Editing a nanobody against a DUF3231 family protein from Mesobacillus

The target is a DUF3231 family protein from Mesobacillus, and the chain used here may be one domain of it: MDMENNHVHIKLTTAEIATLWRTYIQNTAVRCFYKYFLQYLQDEEIKSIIKETVVLVETVIGKVETIFEKENFPIPKGFSDKDIDLSAPALYTDLFALSFLYRGGQVIIPQYANTLSRVTRIDIYNFYGVFKQ
The starting binder is a nanobody, with residues numbered straight along the chain: EVQLVESGGGLVQAGGSLRLSCAASGSIASSDSLRWYRQAPGKQRELVASINWLDLTEYVDSVKGRFTISRDNAENTLYLQMNSLKPEDTAVYYCWDLDSDNDGKRYWGQGTQVTVSS

The two are predicted to dock like this:
Amino acid sequence: MDMENNHVHIKLTTAEIATLWRTYIQNTAVRCFYKYFLQYLQDEEIKSIIKETVVLVETVIGKVETIFEKENFPIPKGFSDKDIDLSAPALYTDLFALSFLYRGGQVIIPQYANTLSRVTRIDIYNFYGVFKQ
Amino acid sequence: EVQLVESGGGLVQAGGSLRLSCAASGSIASSDSLRWYRQAPGKQRELVASINWLDLTEYVDSVKGRFTISRDNAENTLYLQMNSLKPEDTAVYYCWDLDSDNDGKRYWGQGTQVTVSS
């Protein structure tokens, strides 16, 4: 084990692993929906909001991947473009796509804040703590 | 199934520059994330830089402003431009590819040595 800070490496707890897995699965799934919405949405303001959210989603996914690689933990398969037909005709209105994003945030942000009571490693705490604001 | 081959490493004096290349045997256009890692002797392998399918980049703090990750999807090649090199940048550099659309596996290159002399 590499001792970058000259201390014993503290392994992820079961709770920390479970939370990171959930985060990865959730974000890869919503990415599929947002990619689909972006293929057909007409309202440019709504498209801009979804694009900004995709940036955040991708940042979260990438950080979880980095944590799992550092810990030599398998990266979950997650959801990918193989799980959705991006050429499907529009099934949802532009306003529904916006509501989907807003409702998702209402669920996910409290989940991340609640996770802080279960983590012991400072790097995992800081990762989820970004979303308290 | 994807093969990654790094090149461009070598010996360089502090303050110099190197450009690393990582040639992929398959298309990198569908890759979720492409990364450079490095491993110095006696240390854990660490992330250096990443670029995703949106061309969003991330860097470890110690290389920000000095290193630039980029890719060329037509040439199936990932790059790392390294400027203002320091002795602490001495390491084996590895490219890394995660392609969840094909087989969902991550791939490592064999590595290229970068040595920065003072």
């Amino acid at each position: 084990m590499d001792m970058e800070n000259n201390h014993v490496h503290i392994k992820l707890t079961t709770a920390e692993i479970a939370t990171l897995w959930r985060t990865y699965i959730q974000n890869t799934a919503v990415r599929c929906f947002y990619k689909y919405f972006l293929q057909y949405l007409q309202d440019e303001e709504i498209k801009s909001i979804i694009k900004e959210t995709v940036v955040l989603v991708e940042t979260v996914i990438g950080k979880v991947e980095t944590i799992f690689e550092k810990e030599n933990f398998p990266i979950p398969k997650g959801f990918s473009d193989k799980d959705i037909d991006l050429s499907a005709p529009a099934l949802y209105t532009d306003l529904f796509a916006l509501s989907f994003l807003y409702r998702g945030g209402q669920v996910i942000i409290p989940q991340y804040a609640n996770t802080l009571s279960r983590v012991t490693r400072i790097d995992i705490y800081n990762f989820y703590g970004v979303f308290k604001q | 199934e994807v093969q990654l081959v790094e090149s461009g490493g070598g010996l360089v004096q502090a303050g110099g520059s190197l450009r690393l290349s990582c040639a992929a045997s398959g298309s990198i256009a569908s890759s979720d994330s492409l990364r450079w890692y490095r491993q110095a002797p006696g240390k854990q392998r660490e992330l250096v830089a990443s670029i995703n399918w949106l061309d969003l980049t991330e860097y470890v703090d110690s290389v920000k402003g000095r290193f630039t990750i980029s890719r060329d999807n037509a040439e199936n090649t990932l790059y790392l431009q390294m400027n203002s090199l320091k002795p602490e940048d001495t390491a084996v550099y590895y490219c890394w590819d995660l392609d969840s659309d094909n087989d969902g596996k991550r791939y490592w290159g064999q590595g290229t040595q970068v040595t920065v002399s003072s």
Every structure and every effect on binding described here is a computational inference, not an observation.

The first step makes two edits to the starting nanobody: serine 33 to asparagine, in the first CDR loop, and aspartate 101 to glycine, in the third. Together they are expected to enhance affinity, so the pair is carried forward as the new baseline. Before the change, Ser33 only grazes the target's Glu65, whereas Asn33 forms a hydrogen bond with it. Asp101 has more to lose. Its side chain hydrogen-bonds to the backbone of the target's Asp81 and rests against that residue, and its own backbone hydrogen-bonds to the target's Lys82. Gly101 keeps no steady contact, and elsewhere the binder's Trp96 loses a hydrogen bond to the target's Glu69. One plausible reason for the gain is that Asp101 held a negative charge close to Asp81, which is also negative, and glycine removes that repulsion. The two edits arrive together, so neither can be credited alone.

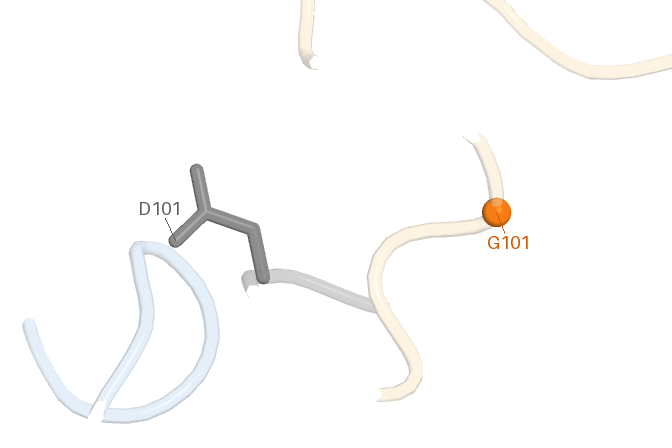
Close-up of aspartate 101 to glycine, with the old binder laid onto the new pose, the old side chain in gray and the new one in orange; target residues would be blue, but none is close enough to be drawn. Throughout, dashed lines are the polar contacts of just the one model drawn; the discussion ignores those that don't recur across predictions.

The second step makes a single edit in the third CDR loop, leucine 98 to isoleucine. It is expected to enhance affinity by a large margin, and isoleucine joins the baseline. The local contacts don't obviously account for this. Leu98 rests against the target's Glu65, while Ile98 makes only light contact with the target's Tyr24, Glu65 and Ile75. The clearer gains are at neighboring binder residues: Tyr37 now packs against the target's Glu69, Leu54 reaches the target's Val55, and Trp96 regains its hydrogen bond to Glu69. The two side chains are equally greasy and equal in size, differing only in where they branch, so the benefit may lie in how the shape of isoleucine lets the surrounding residues settle.

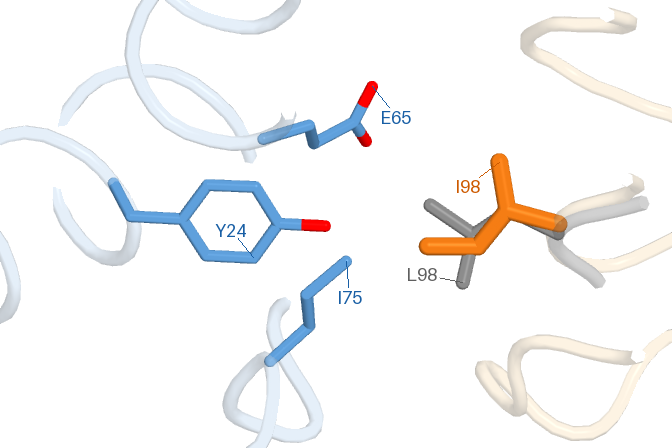
Close-up of leucine 98 to isoleucine, with the target's Tyr24, Glu65 and Ile75.

In the third step, asparagine 52 to glycine removes a side chain from the second CDR loop. This edit is expected to reduce affinity, and the baseline keeps its asparagine. Asn52 has only a light touch on the target's Glu58, and Gly52 has no steady contact at all. More is lost at a distance: the binder's Asn33 gives up its hydrogen bond to the target's Glu65, Tyr37 no longer packs against Glu69, and Leu54 no longer reaches Val55. Glycine is the most flexible residue, so a looser loop could be part of the explanation.

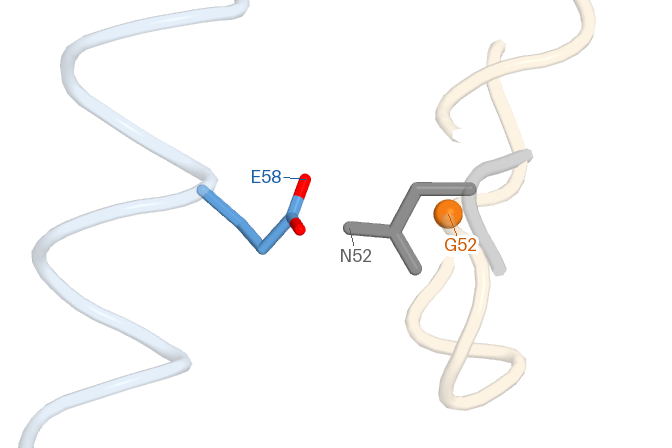
Close-up of asparagine 52 to glycine, with the target's Glu58.

The fourth step turns to the third CDR loop with aspartate 99 to glutamate, which keeps the negative charge but lengthens the side chain. The prediction is a large reduction in affinity, and the baseline stands. Asp99 lies near the target's Ser80 and Asp81 without gripping either, and Glu99 finds no steady contact. The binder's Ile98 now packs against the target's Glu65, but its Leu54 loses Val55. These modest shifts don't explain so large a drop. Since the charge is unchanged, the extra length is the likelier problem.

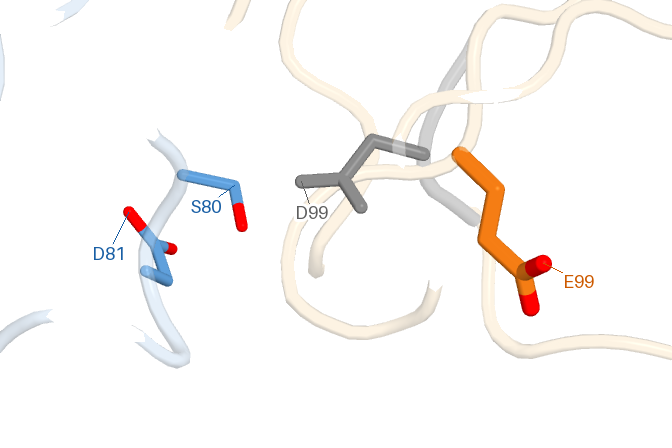
Close-up of aspartate 99 to glutamate, with the target's Ser80 and Asp81.

Step five replaces a charged residue in the first CDR loop with a greasy one: aspartate 32 to isoleucine. Affinity is expected to fall sharply, so the baseline is unchanged. Asp32 packs against the target's Arg31 and forms salt bridges with both Arg31 and Lys35, though it also sits near the negative charge of the target's Asp81. The modelling gives no trustworthy placement for the isoleucine variant, so its new contacts can't be described. A likely reason for the loss is that isoleucine can offer Arg31 and Lys35 neither a charge nor a hydrogen bond.

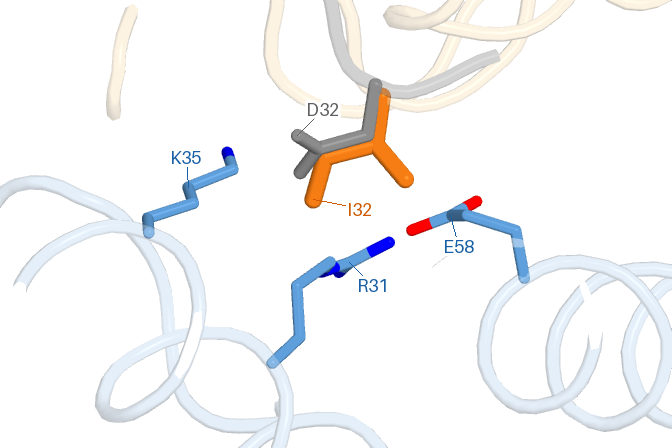
Close-up of aspartate 32 to isoleucine, with the variant laid onto the earlier design's pose and the target's Arg31, Lys35 and Glu58 drawn.

The sixth step pairs arginine 35 to lysine, in the first CDR loop, with arginine 106 to tyrosine, in the third. The pair is expected to reduce affinity, and both arginines stay in the baseline. At position 35 little seems to change: arginine and lysine alike hydrogen-bond to the backbone of the target's Gly62 and to Thr66, and both form a salt bridge with Glu65, which lysine also packs against. Position 106 changes more. Arg106 packs against the target's Glu69 and Ile75 and pairs its charge with Glu69, while Tyr106 keeps only Ile75, by packing and by a hydrogen bond to its backbone. The binder's Leu47 gains contact with Thr66, and its Trp96 stops packing against Glu69. Losing every polar link from position 106 to Glu69 may be what hurts, but the pairing leaves the lysine edit under suspicion too.

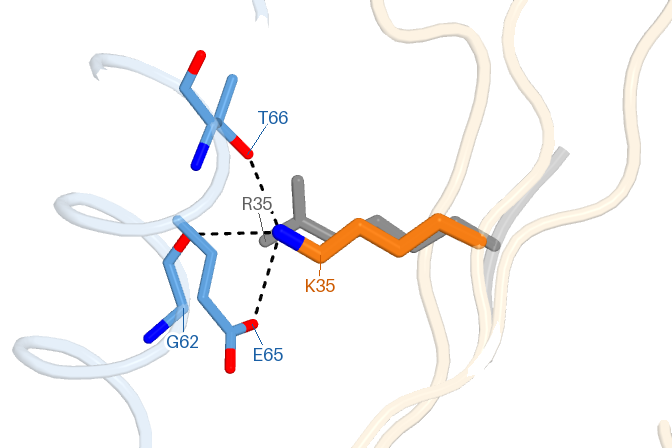
Close-up of arginine 35 to lysine, with the target's Gly62, Glu65 and Thr66.

Step seven also makes two edits, leucine 54 to phenylalanine in the second CDR loop and aspartate 103 to tyrosine in the third. The combination is expected to reduce affinity greatly, and the baseline keeps both original residues. Leu54 packs against the target's Val54 and Val55, a small greasy patch, while Asp103 hovers near two positively charged target residues, Lys77 and Lys82. No reliable pose emerges for the double variant, so the fate of these contacts is unknown. Phenylalanine may be too bulky for the space leucine fills, but the tyrosine could equally be at fault.

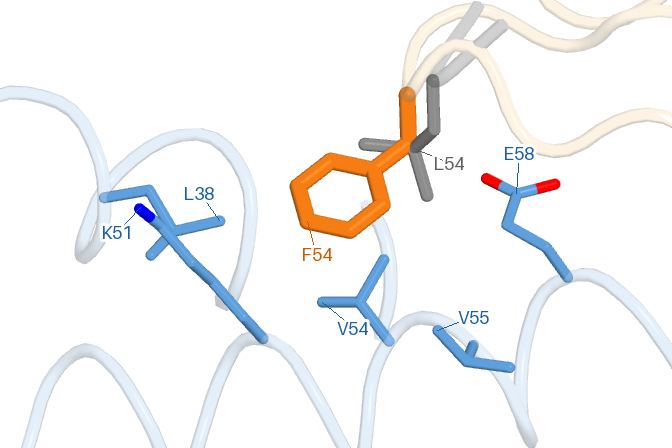
Close-up of leucine 54 to phenylalanine, with the target's Leu38, Lys51, Val54, Val55 and Glu58.

The eighth step trims one carbon from the third CDR loop: isoleucine 98 to valine. Even so small an edit is expected to reduce affinity by a large margin, and isoleucine remains in the baseline. Ile98 has light contact with the target's Tyr24, Glu65 and Ile75; where Val98 would sit can't be said with confidence. Valine is greasy and branched like isoleucine but shorter, so the lost reach may matter here.

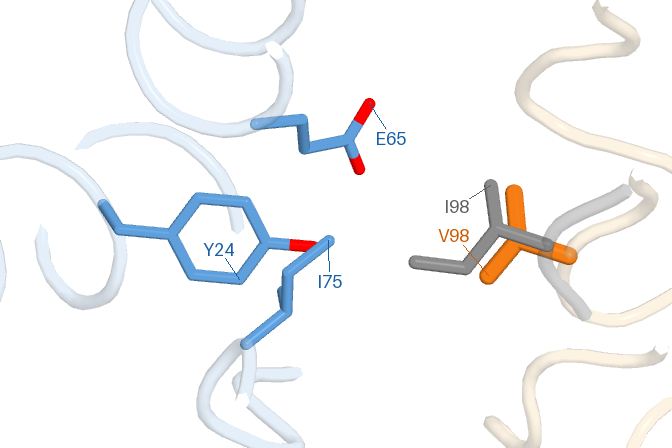
Close-up of isoleucine 98 to valine, with the target's Tyr24, Glu65 and Ile75.

In step nine, aspartate 32 to tyrosine in the first CDR loop is combined with arginine 106 to asparagine in the third. Affinity is expected to stay about the same, and the baseline isn't replaced. Tyr32 gives up the salt bridges Asp32 made with the target's Arg31 and Lys35, but it still packs against Arg31, adds Ser80, and hydrogen-bonds to both the backbone and the side chain of Asp81. Asn106 swaps the arginine's salt bridge with the target's Glu69 for a hydrogen bond and still packs against Ile75. The binder's Ile98 also gains packing against Glu65. The new polar contacts may roughly repay the lost charge pairs, although two edits could also be offsetting each other.

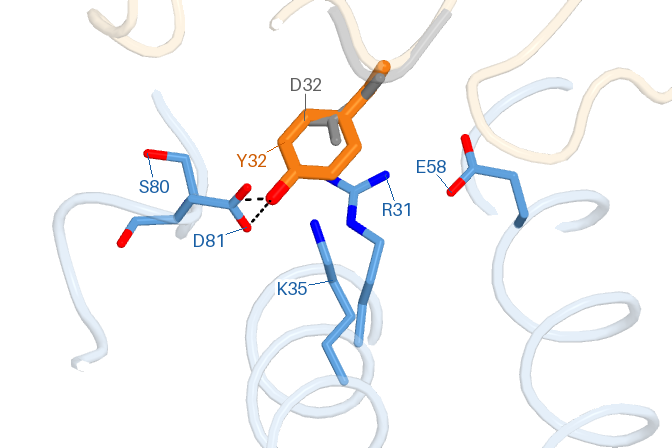
Close-up of aspartate 32 to tyrosine, with the target's Arg31, Lys35, Glu58, Ser80 and Asp81.

Step ten exchanges one aromatic residue for another in the third CDR loop, tryptophan 96 to tyrosine. A large loss of affinity is expected, and tryptophan stays. Trp96 packs against the target's Glu65 and Glu69 and hydrogen-bonds to Glu69. The tyrosine variant has no dependable modelled position to compare. Tyrosine is aromatic and can also hydrogen-bond, so its smaller size is the more likely shortcoming.

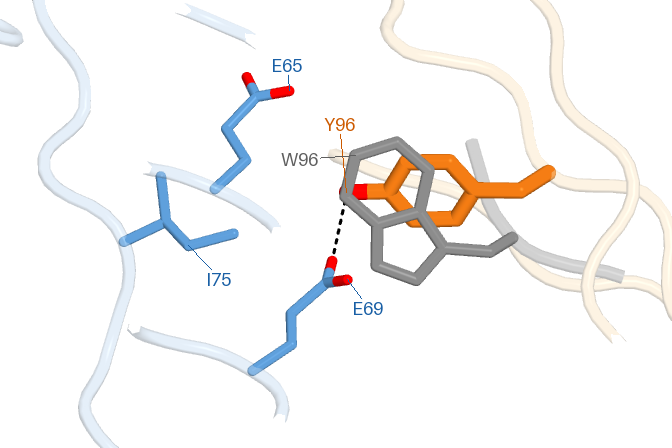
Close-up of tryptophan 96 to tyrosine, with the target's Glu65, Glu69 and Ile75.

Step eleven combines aspartate 99 to glutamate with asparagine 102 to threonine, both in the third CDR loop. Together they are expected to reduce affinity greatly, leaving the baseline as it was. Asp99 lies close to the target's Ser80 and Asp81, and Asn102 lightly touches those two residues and Lys82. The variant's pose is too uncertain to show what replaces these contacts. Glutamate 99 was already expected to be very costly by itself in step four, which could account for the whole drop, so this step says almost nothing about threonine 102.

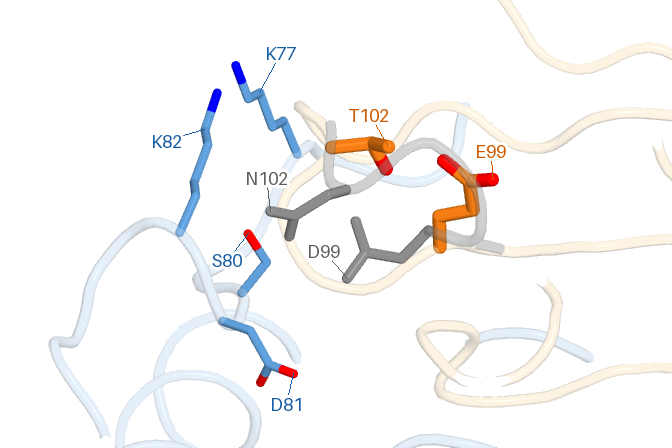
Close-up of asparagine 102 to threonine and aspartate 99 to glutamate, with the variant laid onto the earlier design's pose and the target's Lys77, Ser80, Asp81 and Lys82 drawn.

Step twelve makes two conservative edits, leucine 54 to methionine in the second CDR loop and isoleucine 98 to leucine in the third. The pair is expected to reduce affinity, and neither edit is kept. Met54 still packs against the target's Val54 but loses Val55. Leu98 packs against Glu65, where Ile98 had only brushed it. Away from the edits, the backbone of the binder's Asn102 gains a hydrogen bond to the target's Lys82, while Asp32 loses its packing on Arg31 and its salt bridge with Lys35. Restoring leucine 98 undoes the edit of step two, so a loss fits that earlier result, but methionine may contribute as well.

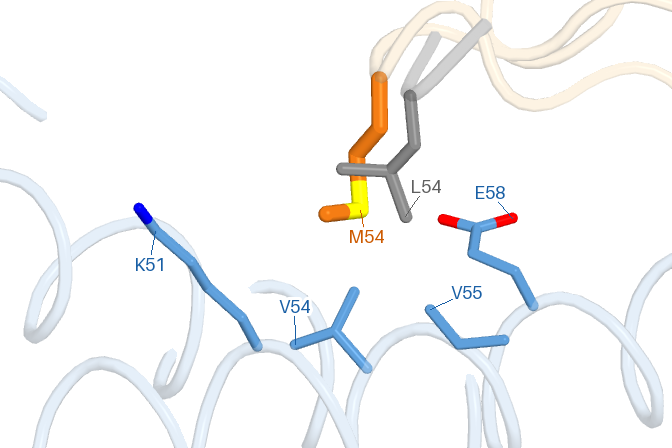
Close-up of leucine 54 to methionine, with the target's Lys51, Val54, Val55 and Glu58.

Step thirteen puts a large aromatic residue in the third CDR loop: isoleucine 98 to tyrosine. It is expected to reduce affinity by a wide margin, and the baseline holds. The isoleucine it replaces lies lightly against the target's Tyr24, Glu65 and Ile75. For Tyr98 the predicted pose can't be trusted, so no replacement contacts can be named. Tyrosine is much larger than isoleucine and carries a polar group, and either property could make it a poor fit.

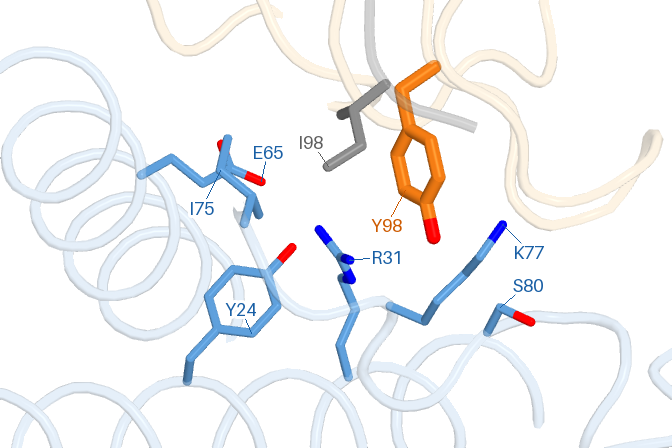
Close-up of isoleucine 98 to tyrosine, with the target's Tyr24, Arg31, Glu65, Ile75, Lys77 and Ser80.

In step fourteen, leucine 56 to threonine makes the second CDR loop less greasy. Affinity is expected to be essentially unchanged, and the baseline keeps leucine. Leu56 packs against the target's Val55, and Thr56 makes no steady contact. Losing that packing with no predicted penalty suggests that it contributes little to binding.

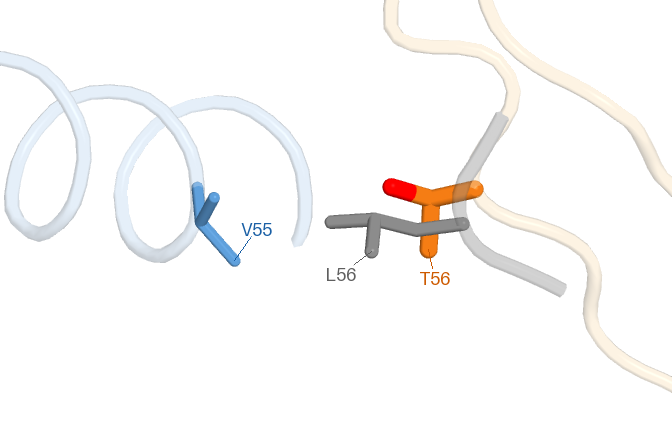
Close-up of leucine 56 to threonine, with the target's Val55.

Step fifteen is a single edit in the first CDR loop, aspartate 32 to asparagine, which removes a charge while barely changing the size of the side chain. It is expected to enhance affinity, and asparagine enters the baseline. Asp32 formed salt bridges with the target's Arg31 and Lys35; Asn32 still packs against Arg31 and hydrogen-bonds to Lys35. Losing two salt bridges would ordinarily look like a cost. The likely compensation is that a neutral side chain no longer sets a negative charge near the target's Asp81.

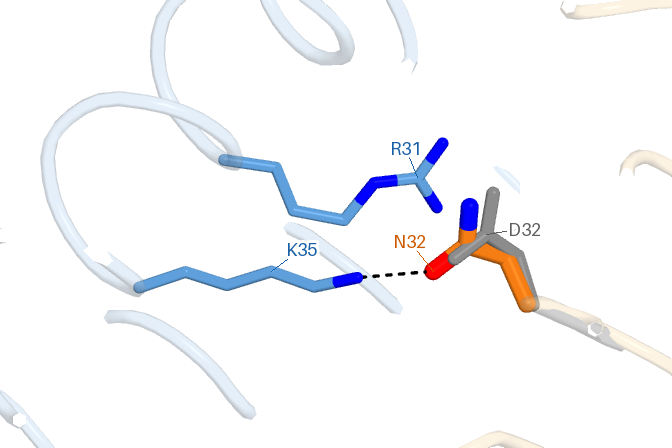
Close-up of aspartate 32 to asparagine, with the target's Arg31 and Lys35.

Step sixteen combines asparagine 32 to threonine, in the first CDR loop, with aspartate 99 to serine, in the third. The two together are expected to leave affinity about where it was, so the baseline doesn't change. Thr32 keeps the packing on the target's Arg31 but loses the hydrogen bond to Lys35. Asp99 lies near Phe79, Ser80 and Asp81, and Ser99 lightly touches only Ser80. Both new residues are small and polar, which may be why they are tolerated, though a gain at one position could be hiding a loss at the other.

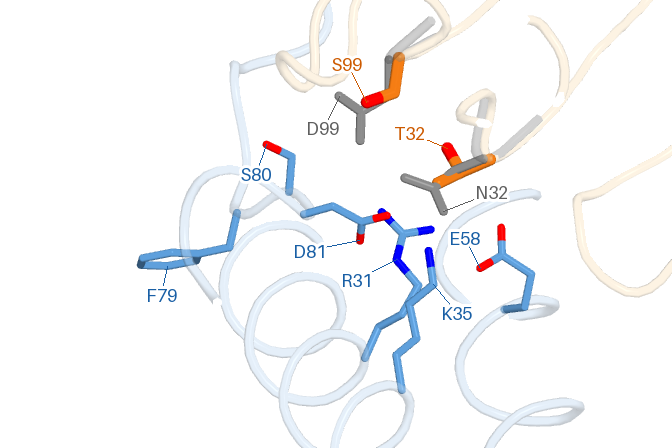
Close-up of asparagine 32 to threonine and aspartate 99 to serine, with the target's Arg31, Lys35, Glu58, Phe79, Ser80 and Asp81.

Step seventeen edits the third CDR loop once more, isoleucine 98 to proline. Affinity is expected to drop heavily, and isoleucine stays. In the current baseline Ile98 packs against the target's Glu65. The proline variant yields no pose firm enough to interpret. Proline restricts the backbone and is smaller than isoleucine, so it may disturb the loop as well as fill less space.

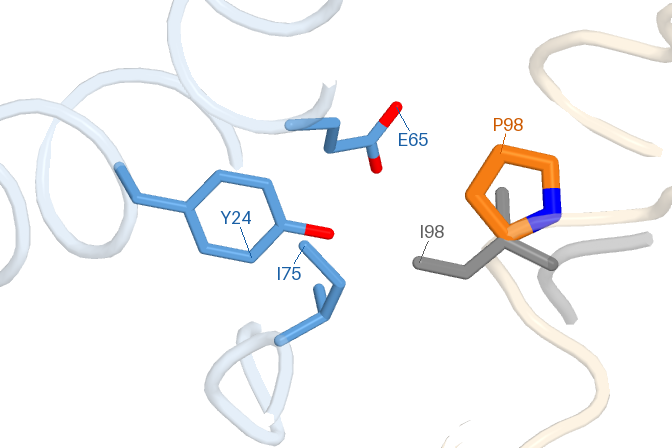
Close-up of isoleucine 98 to proline, with the target's Tyr24, Glu65 and Ile75.

The best design overall is therefore the one from step fifteen. It differs from the starting nanobody by asparagine 32, asparagine 33, isoleucine 98 and glycine 101, and it is expected to bind far more tightly than the start. Its modelled interface carries moderate confidence. Its sequence is: EVQLVESGGGLVQAGGSLRLSCAASGSIASSNNLRWYRQAPGKQRELVASINWLDLTEYVDSVKGRFTISRDNAENTLYLQMNSLKPEDTAVYYCWDIDSGNDGKRYWGQGTQVTVSS

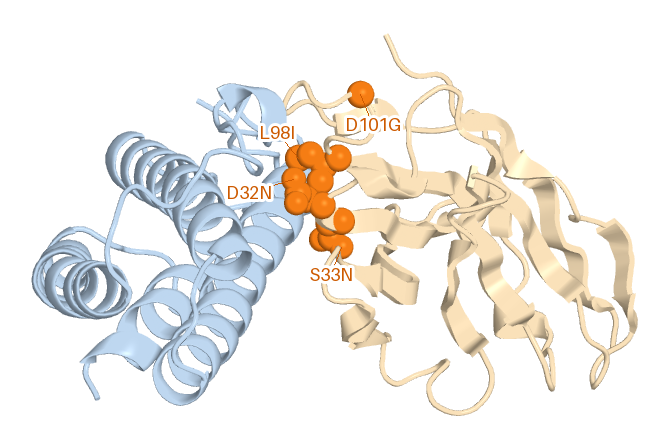
The whole final complex, with the target in pale blue, the binder in pale orange, and the side chains that differ from the start as orange spheres.

Taken together, the predictions favor a binder that meets this target's mix of charged and greasy side chains with matching chemistry, and they are most demanding in the third CDR loop. Position 98 calls for isoleucine: valine, tyrosine and proline are each expected to be much worse, and leucine also fares worse, though its direct test as a replacement came with a second edit. Position 96 calls for tryptophan, which covers the target's Glu65 and Glu69; tyrosine, the only alternative tried, is expected to be far weaker.

Near the target's Arg31, Lys35 and Asp81, position 32 favors a neutral, polar side chain. Asparagine is the best one seen, tyrosine and threonine appear tolerable in paired edits, and isoleucine is to be avoided. Close to Asp81, extra negative charge or length looks risky. Glutamate at 99 is expected to be very costly, while serine there seems acceptable, again from a paired edit. Glycine at 101 belongs to a favorable pair, as does asparagine at 33, which hydrogen-bonds to Glu65.

The target's acidic residues Glu65 and Glu69 suit positively charged or hydrogen-bonding partners. Arginine at 35 is the safe choice, since lysine was tried only in an unfavorable pair. At 106, arginine or possibly asparagine keeps a polar link to Glu69, which tyrosine loses. In the second CDR loop, asparagine 52 is worth keeping over glycine, and leucine 54 suits the target's Val54 and Val55; phenylalanine and methionine there appeared only in losing pairs, so the case against them is suggestive. Position 56 looks forgiving, which makes it a reasonable place for changes made for other reasons.